# Nanobody variants against NusB

The target is the transcription antitermination protein NusB from Gammaproteobacteria.

Target sequence: MGKSSINVWARRRARRALMQAVYAWQMTDGDVADIAAQFDGSEHLKRADEDYFNECLRGVLAGVDELDPLFEPYLDRRIDQLDYVERAILRAGSYEMKARLDVPVRVVIDEWVELAKRFGAQDSFRYINGVLDRVARDVRGTELAPATPSADNGLQQSPAQPGG

Starting nanobody, numbered sequentially along the chain: QVQLQESGGGLVQPGGSLRLSCAASGFTLNDYVMSWVRQAPGEGREWVSDIIGPLDVPFYADSVKGRFTIARDNVKNTLYLLMDSLKSDDTAVYYCARRPPGQRRSLDGYDHWGQGTQVTVSS

Modelled complex:
Amino acid sequence: MGKSSINVWARRRARRALMQAVYAWQMTDGDVADIAAQFDGSEHLKRADEDYFNECLRGVLAGVDELDPLFEPYLDRRIDQLDYVERAILRAGSYEMKARLDVPVRVVIDEWVELAKRFGAQDSFRYINGVLDRVARDVRGTELAPATPSADNGLQQSPAQPGG
Amino acid sequence: QVQLQESGGGLVQPGGSLRLSCAASGFTLNDYVMSWVRQAPGEGREWVSDIIGPLDVPFYADSVKGRFTIARDNVKNTLYLLMDSLKSDDTAVYYCARRPPGQRRSLDGYDHWGQGTQVTVSS
């Protein structure tokens, strides 16, 4: 990218902070301004990409009603029965996947699955990975699809899959 | 039978330190927002700090940032407030309070309170 390089570690710290902020919002009465103010200038954002954090936080919390439908069909339970950490990860990951087209879809999945490994229940990261893979197919289909339909690329096909 | 019981208050000189404890029973701290709230003589209640589990995300009032630390021991089911650099303005009764997920910091958002522990900062 142009004149500034992306600091990968600062971006990762922003994602961790984003998970924490979305989680905190879910645990309280949803005062977005209060959540943002508590994180501003705090240890949560030390050495983090603060612009990335603030943009994504606003996008997630303002857009929950548009985000939840992206992953809800792929859950094995209702959203309100999800663990609050898993719920925060799916919301934030789905937002980044939908809104941050500058980040490759595999990077989005890998980063949020890693947070699920570190902070979620044992083995929840496998569940998160499966759900985010399905969301990616819906939201980033053009990124995952073969090149645009001048497709004379022959008979490439997947093996039969056991479904899900 | 939810119970919250504070301890650790006392008389301390300005610049001194105290550690408050809040022993919880009848519930798991991780499932709730745990708070410290204080009330100075003749004043209303002032929110001091939250810790939001299970990620243990701490939040602080501006008046205590950098001086106070909220922490939690899930094995002992105990909430702590470590208070450093105490000032006379910190003189108050300190309450431990529990807030269910999705409830505000308003007084009616807390469903259980401890009895309070007195902190007096006096030279």

All structures and outcomes here are computed predictions rather than experimental measurements.

## The CDR3 edge

Round 1 makes the edit Gln103Val, and the predicted binding outcome relative to the starting design is a gain. Both side chains only graze target Met27 and Thr28, while binder Leu55 loses contact with target Met19 and binder Pro58 with target His44. These changes do not explain the gain. The variant becomes the template, the best design so far, on which further edits are made.

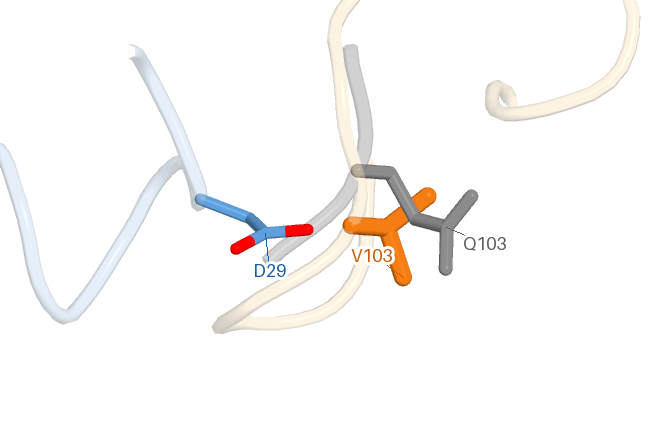
Gln103Val beside target Asp29, with the old side chain in gray, the new one in orange and the target in blue. In every panel, a dashed line is a polar contact in that particular model; the text counts only contacts that most of the models share.

## CDR2 and the target helices

With Ile52His in round 2, the binder likely ranks far below the template. Ile52 lies against target Tyr23, Ala24, Met27 and Thr28, whereas the histidine variant cannot be placed reliably on NusB. A polar ring probably suits this largely nonpolar patch poorly, and Ile52 stays.

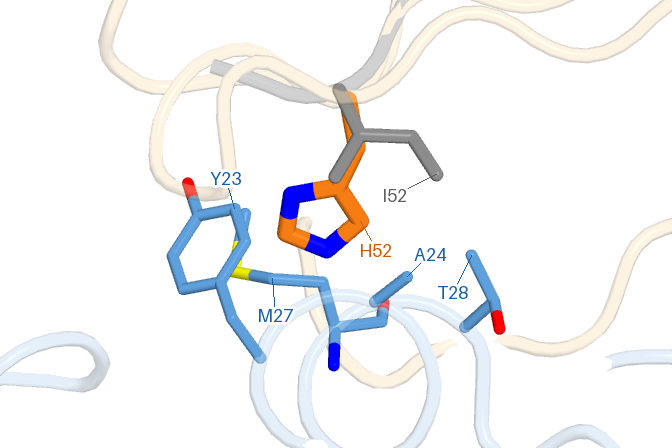
Ile52His laid onto the earlier design's pose, with target Tyr23, Ala24, Met27 and Thr28.

The Asp56Gly variant of round 3 is expected to bind far more tightly than the template. Neither residue touches the target consistently. Elsewhere, binder Lys65 gains a hydrogen bond to the backbone of target Ala37, while binder Gly53 and Pro54 lose their contacts with target Tyr23, and binder Leu55 leaves target Gln20. The benefit may be indirect, through removing a charge or letting the loop bend more easily. Gly56 is carried forward.

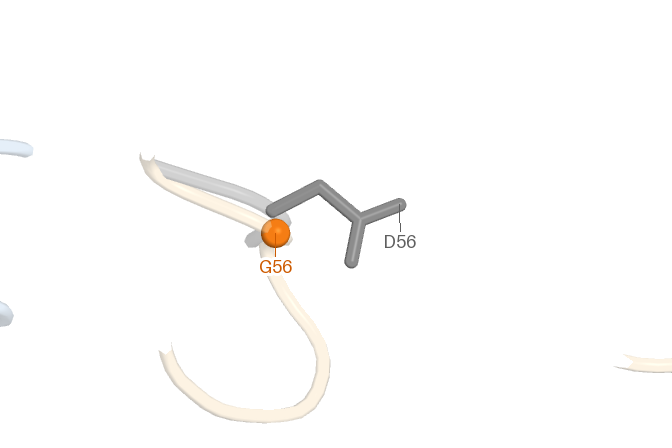
Asp56Gly, with no target residue close enough to be drawn.

Round 4 tests Val57Ile, and the computed outcome is a gain in binding over the template. Both residues rest against target Gln20 and Tyr23. With the partners unchanged, the extra carbon of isoleucine may simply fill the same space more completely. Ile57 joins the template.

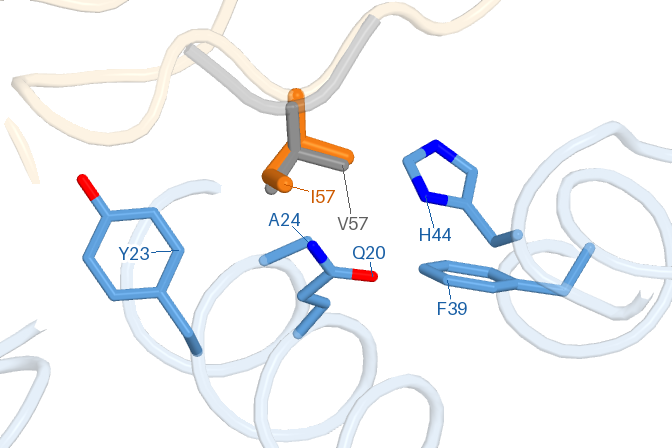
Val57Ile among target Gln20, Tyr23, Ala24, Phe39 and His44.

With Phe59Asn in round 5, the design likely falls far below the template. The phenylalanine ring covers target Ala24, Ile35, Gln38 and Phe39, and without it no dependable complex emerges. A small polar amide presumably cannot replace that broad hydrophobic contact, so the edit is dropped.

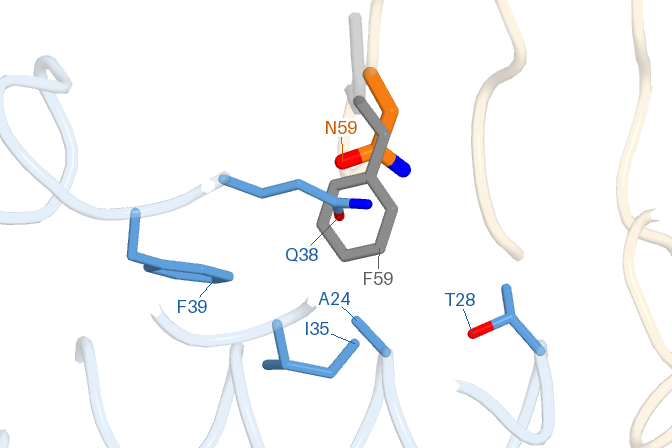
Phe59Asn with target Ala24, Thr28, Ile35, Gln38 and Phe39.

Round 6 introduces Ile52Phe, which is predicted to bind far less tightly than the template. Phenylalanine keeps the contacts of isoleucine with target Ala24, Met27 and Thr28 and also reaches Tyr23, so lost contact is not the explanation. The ring may be too bulky to sit comfortably here. The template is unchanged.

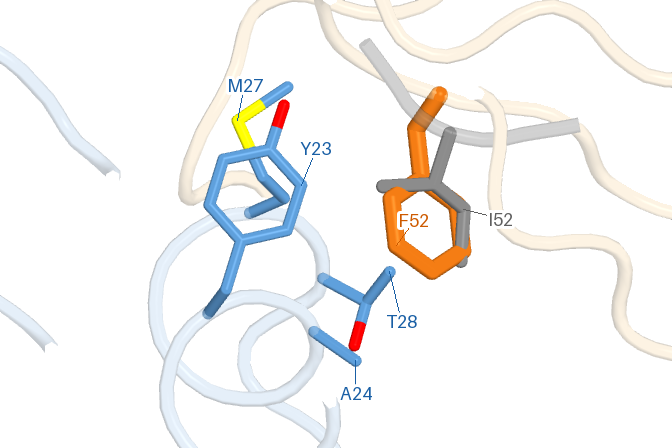
Ile52Phe against target Tyr23, Ala24, Met27 and Thr28.

## CDR3 and the target's acidic loop

For Arg104Asp in round 7, the modelled binding outcome is a loss against the template. Arg104 forms salt bridges with target Asp29 and Asp31, and it also leans on Asp29 and hydrogen-bonds to its backbone. Aspartate gives up these contacts and puts a negative charge near Asp29, which probably repels it. Arg104 is retained.

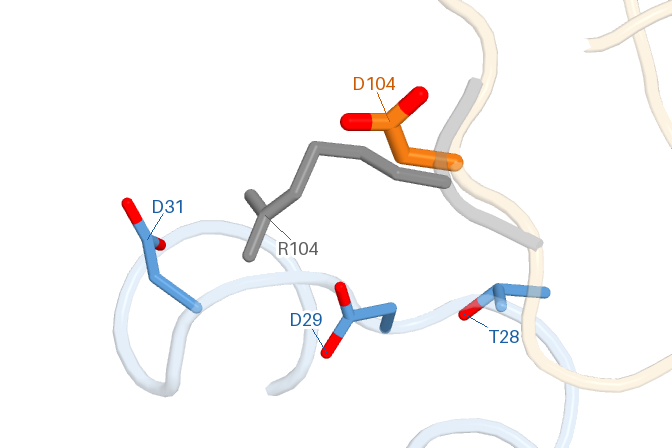
Arg104Asp near target Thr28, Asp29 and Asp31.

With Gly102Asn in round 8, the binder likely ranks below the template. The hydrogen bond between this residue's backbone and that of target Met27 survives, but binder Arg104 no longer rests on target Asp29 or pairs with Asp31. Adding a side chain may nudge CDR3 out of position, and the template keeps glycine.

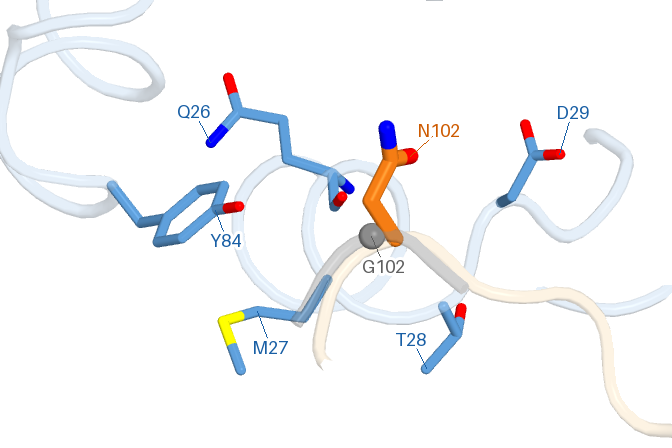
Gly102Asn with target Gln26, Met27, Thr28, Asp29 and Tyr84.

## Both loops around target Tyr23 and Met27

The Leu55Ile variant of round 9 is expected to bind less tightly than the template. Leu55 in CDR2 nestles against target Tyr23, Val85 and Phe119, and its backbone hydrogen-bonds to Tyr23. Isoleucine loses both Phe119 and the hydrogen bond. The two residues are isomers, which suggests that the position of the branch matters. Leucine stays.

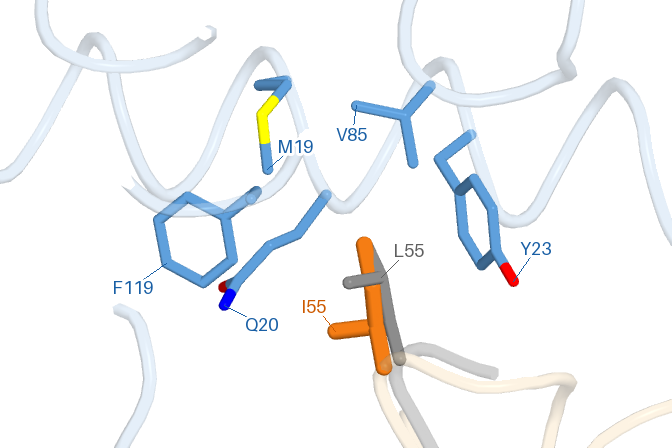
Leu55Ile among target Met19, Gln20, Tyr23, Val85 and Phe119.

Round 10 makes the edit Gly102Tyr, and the predicted result is a large loss of binding relative to the template. Glycine bonds backbone to backbone with target Met27, but the tyrosine variant has no trustworthy bound arrangement. So close an approach probably leaves little room for a ring, and the edit is set aside.

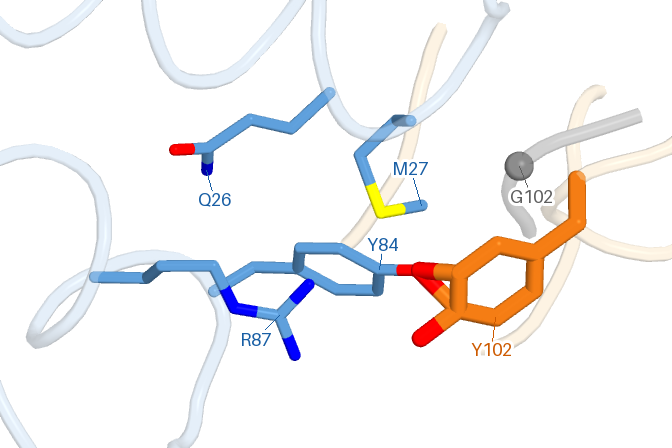
Gly102Tyr with target Gln26, Met27, Tyr84 and Arg87.

With Ile52Val in round 11, the design likely ranks far below the template. Valine still touches target Met27 and Thr28 but no longer reaches Ala24, and binder Arg104 loses its salt bridge to target Asp31. Together with histidine and phenylalanine, this points to a site that needs both the size and the shape of isoleucine, which is kept.

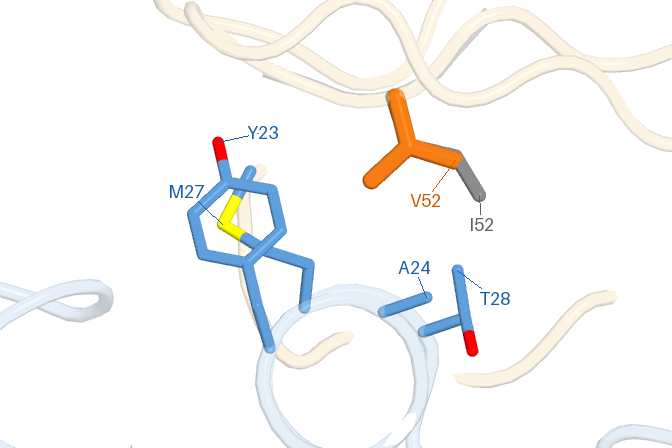
Ile52Val beside target Tyr23, Ala24, Met27 and Thr28.

In round 12, the Leu55Tyr variant is predicted to bind much more weakly than the template. Tyrosine keeps target Val85 and Phe119, adds Met19 and hydrogen-bonds to the Phe119 backbone, but gives up both interactions with Tyr23. Binder Ile57 also loses target Tyr23 as binder Pro54 gains it, and the bridge from binder Arg104 to target Asp31 breaks. The larger ring seems to rearrange CDR2 at a cost that the new contacts do not repay. Leu55 remains.

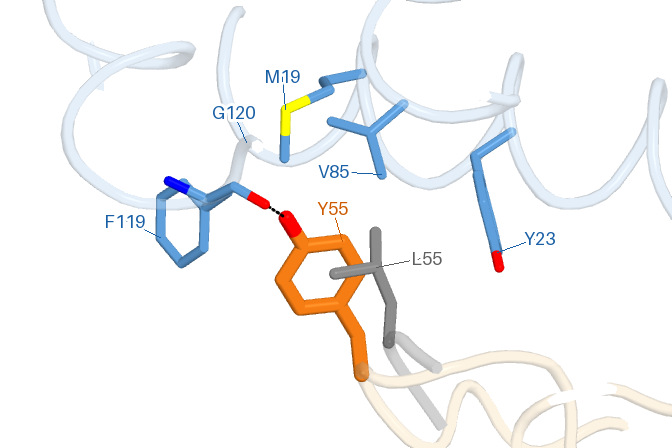
Leu55Tyr with target Met19, Tyr23, Val85, Phe119 and Gly120.

## CDR3 and its charged neighbors

For Gly102Arg in round 13, the computed binding outcome is a large loss against the template. The backbone bond to target Met27 persists, but the new positive charge lies near target Arg87, and binder Arg104 again parts from target Asp31. Repulsion may contribute, although crowding better accounts for asparagine, tyrosine and arginine together. Gly102 stays.

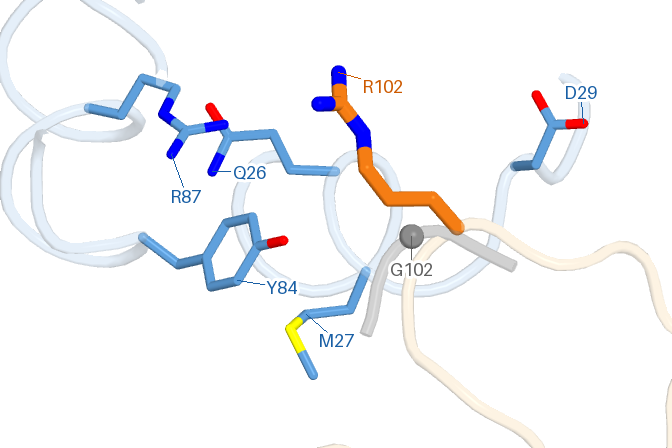
Gly102Arg with target Gln26, Met27, Asp29, Tyr84 and Arg87.

With Arg104Phe in round 14, the binder likely ranks alongside the template, which is left as it is. Phenylalanine lies against target Asp29 and Gly30, without the salt bridges or hydrogen bond of arginine. Packing can apparently stand in for charge pairing. This suggests that the broken bridge to target Asp31 is not the main cause of the losses in other rounds.

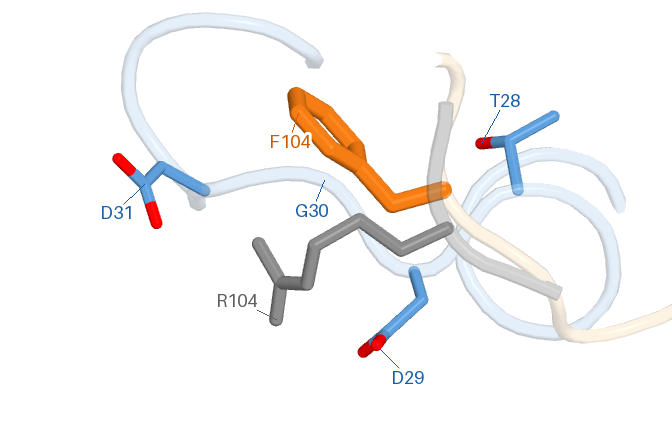
Arg104Phe beside target Thr28, Asp29, Gly30 and Asp31.

## The nonpolar face of CDR2

The Ile57Gln variant of round 15 is expected to bind far less tightly than the template. Glutamine keeps contact with target Gln20 and Tyr23 and adds a hydrogen bond to the Gln20 backbone, while binder Arg104 loses target Asp31. The contacts alone do not explain so large a drop, but taking the amide out of water may cost more than the bond returns. Ile57 is retained.

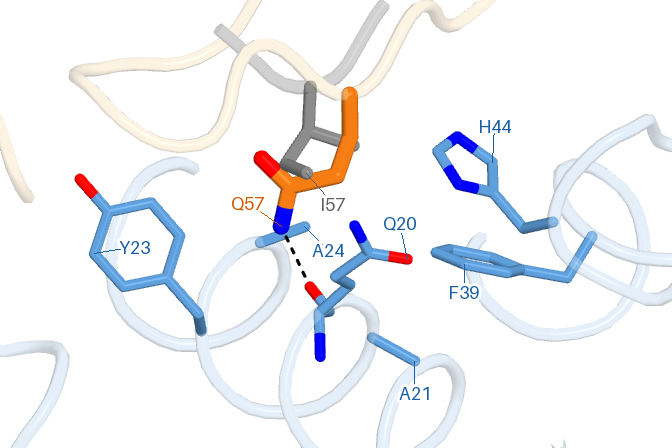
Ile57Gln among target Gln20, Ala21, Tyr23, Ala24, Phe39 and His44.

Round 16 repeats Ile52His, now with Gly56 and Ile57 present, and the predicted binding outcome is a large loss. In place of the packing of isoleucine against target Ala24, Met27 and Thr28, there is again no reliable complex. The nearby edits do not appear to make histidine acceptable, and the template stands.

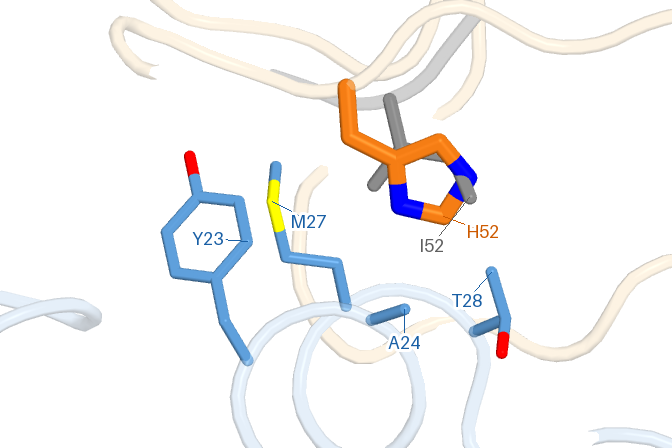
Ile52His with target Tyr23, Ala24, Met27 and Thr28.

With Leu55Asp in round 17, the design likely ranks far below the template. Leucine sits against target Tyr23, Val85 and Phe119, whereas the aspartate variant finds no convincing position on NusB. Burying a carboxylate among these hydrophobic side chains is probably too costly, and the edit is discarded.

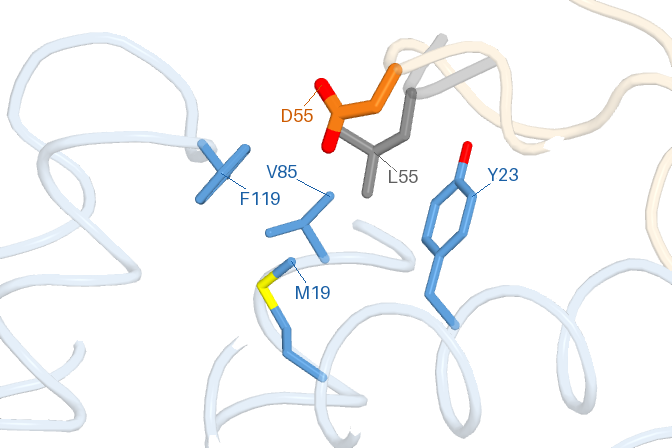
Leu55Asp laid onto the earlier design's pose, with target Met19, Tyr23, Val85 and Phe119.

## The whole interface

The best design overall is Asp56Gly/Val57Ile/Gln103Val. It is predicted to bind far better than the starting nanobody, and its interface is modelled with confidence.

Final sequence: QVQLQESGGGLVQPGGSLRLSCAASGFTLNDYVMSWVRQAPGEGREWVSDIIGPLGIPFYADSVKGRFTIARDNVKNTLYLLMDSLKSDDTAVYYCARRPPGVRRSLDGYDHWGQGTQVTVSS

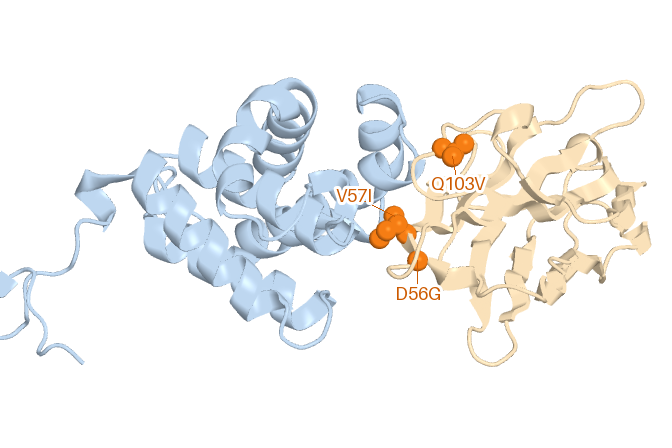
The final complex, with the target in pale blue, the binder in pale orange and the side chains that differ from the start as orange spheres.

The predictions favor a binder that meets the NusB helices with closely fitted hydrophobic side chains from CDR2. Ile52 covers target Ala24, Met27 and Thr28, and Leu55 covers target Tyr23, Val85 and Phe119. Ile57 lies on target Gln20 and Tyr23, and Phe59 on target Ala24, Ile35, Gln38 and Phe39. Every polar or charged replacement tried at these positions is strongly disfavored, and at 52 and 55 even a similar aliphatic residue carries a cost.

Around that core, the predictions favor glycine at binder position 102, where the backbone bonds to target Met27. They also prefer glycine to aspartate at 56 and valine to glutamine at 103, although neither makes much contact. Position 104 accepts arginine or phenylalanine against the target's acidic loop. The changes to avoid are polarity or altered shape in the fitted CDR2 core, a side chain at 102, and negative charge facing target Asp29.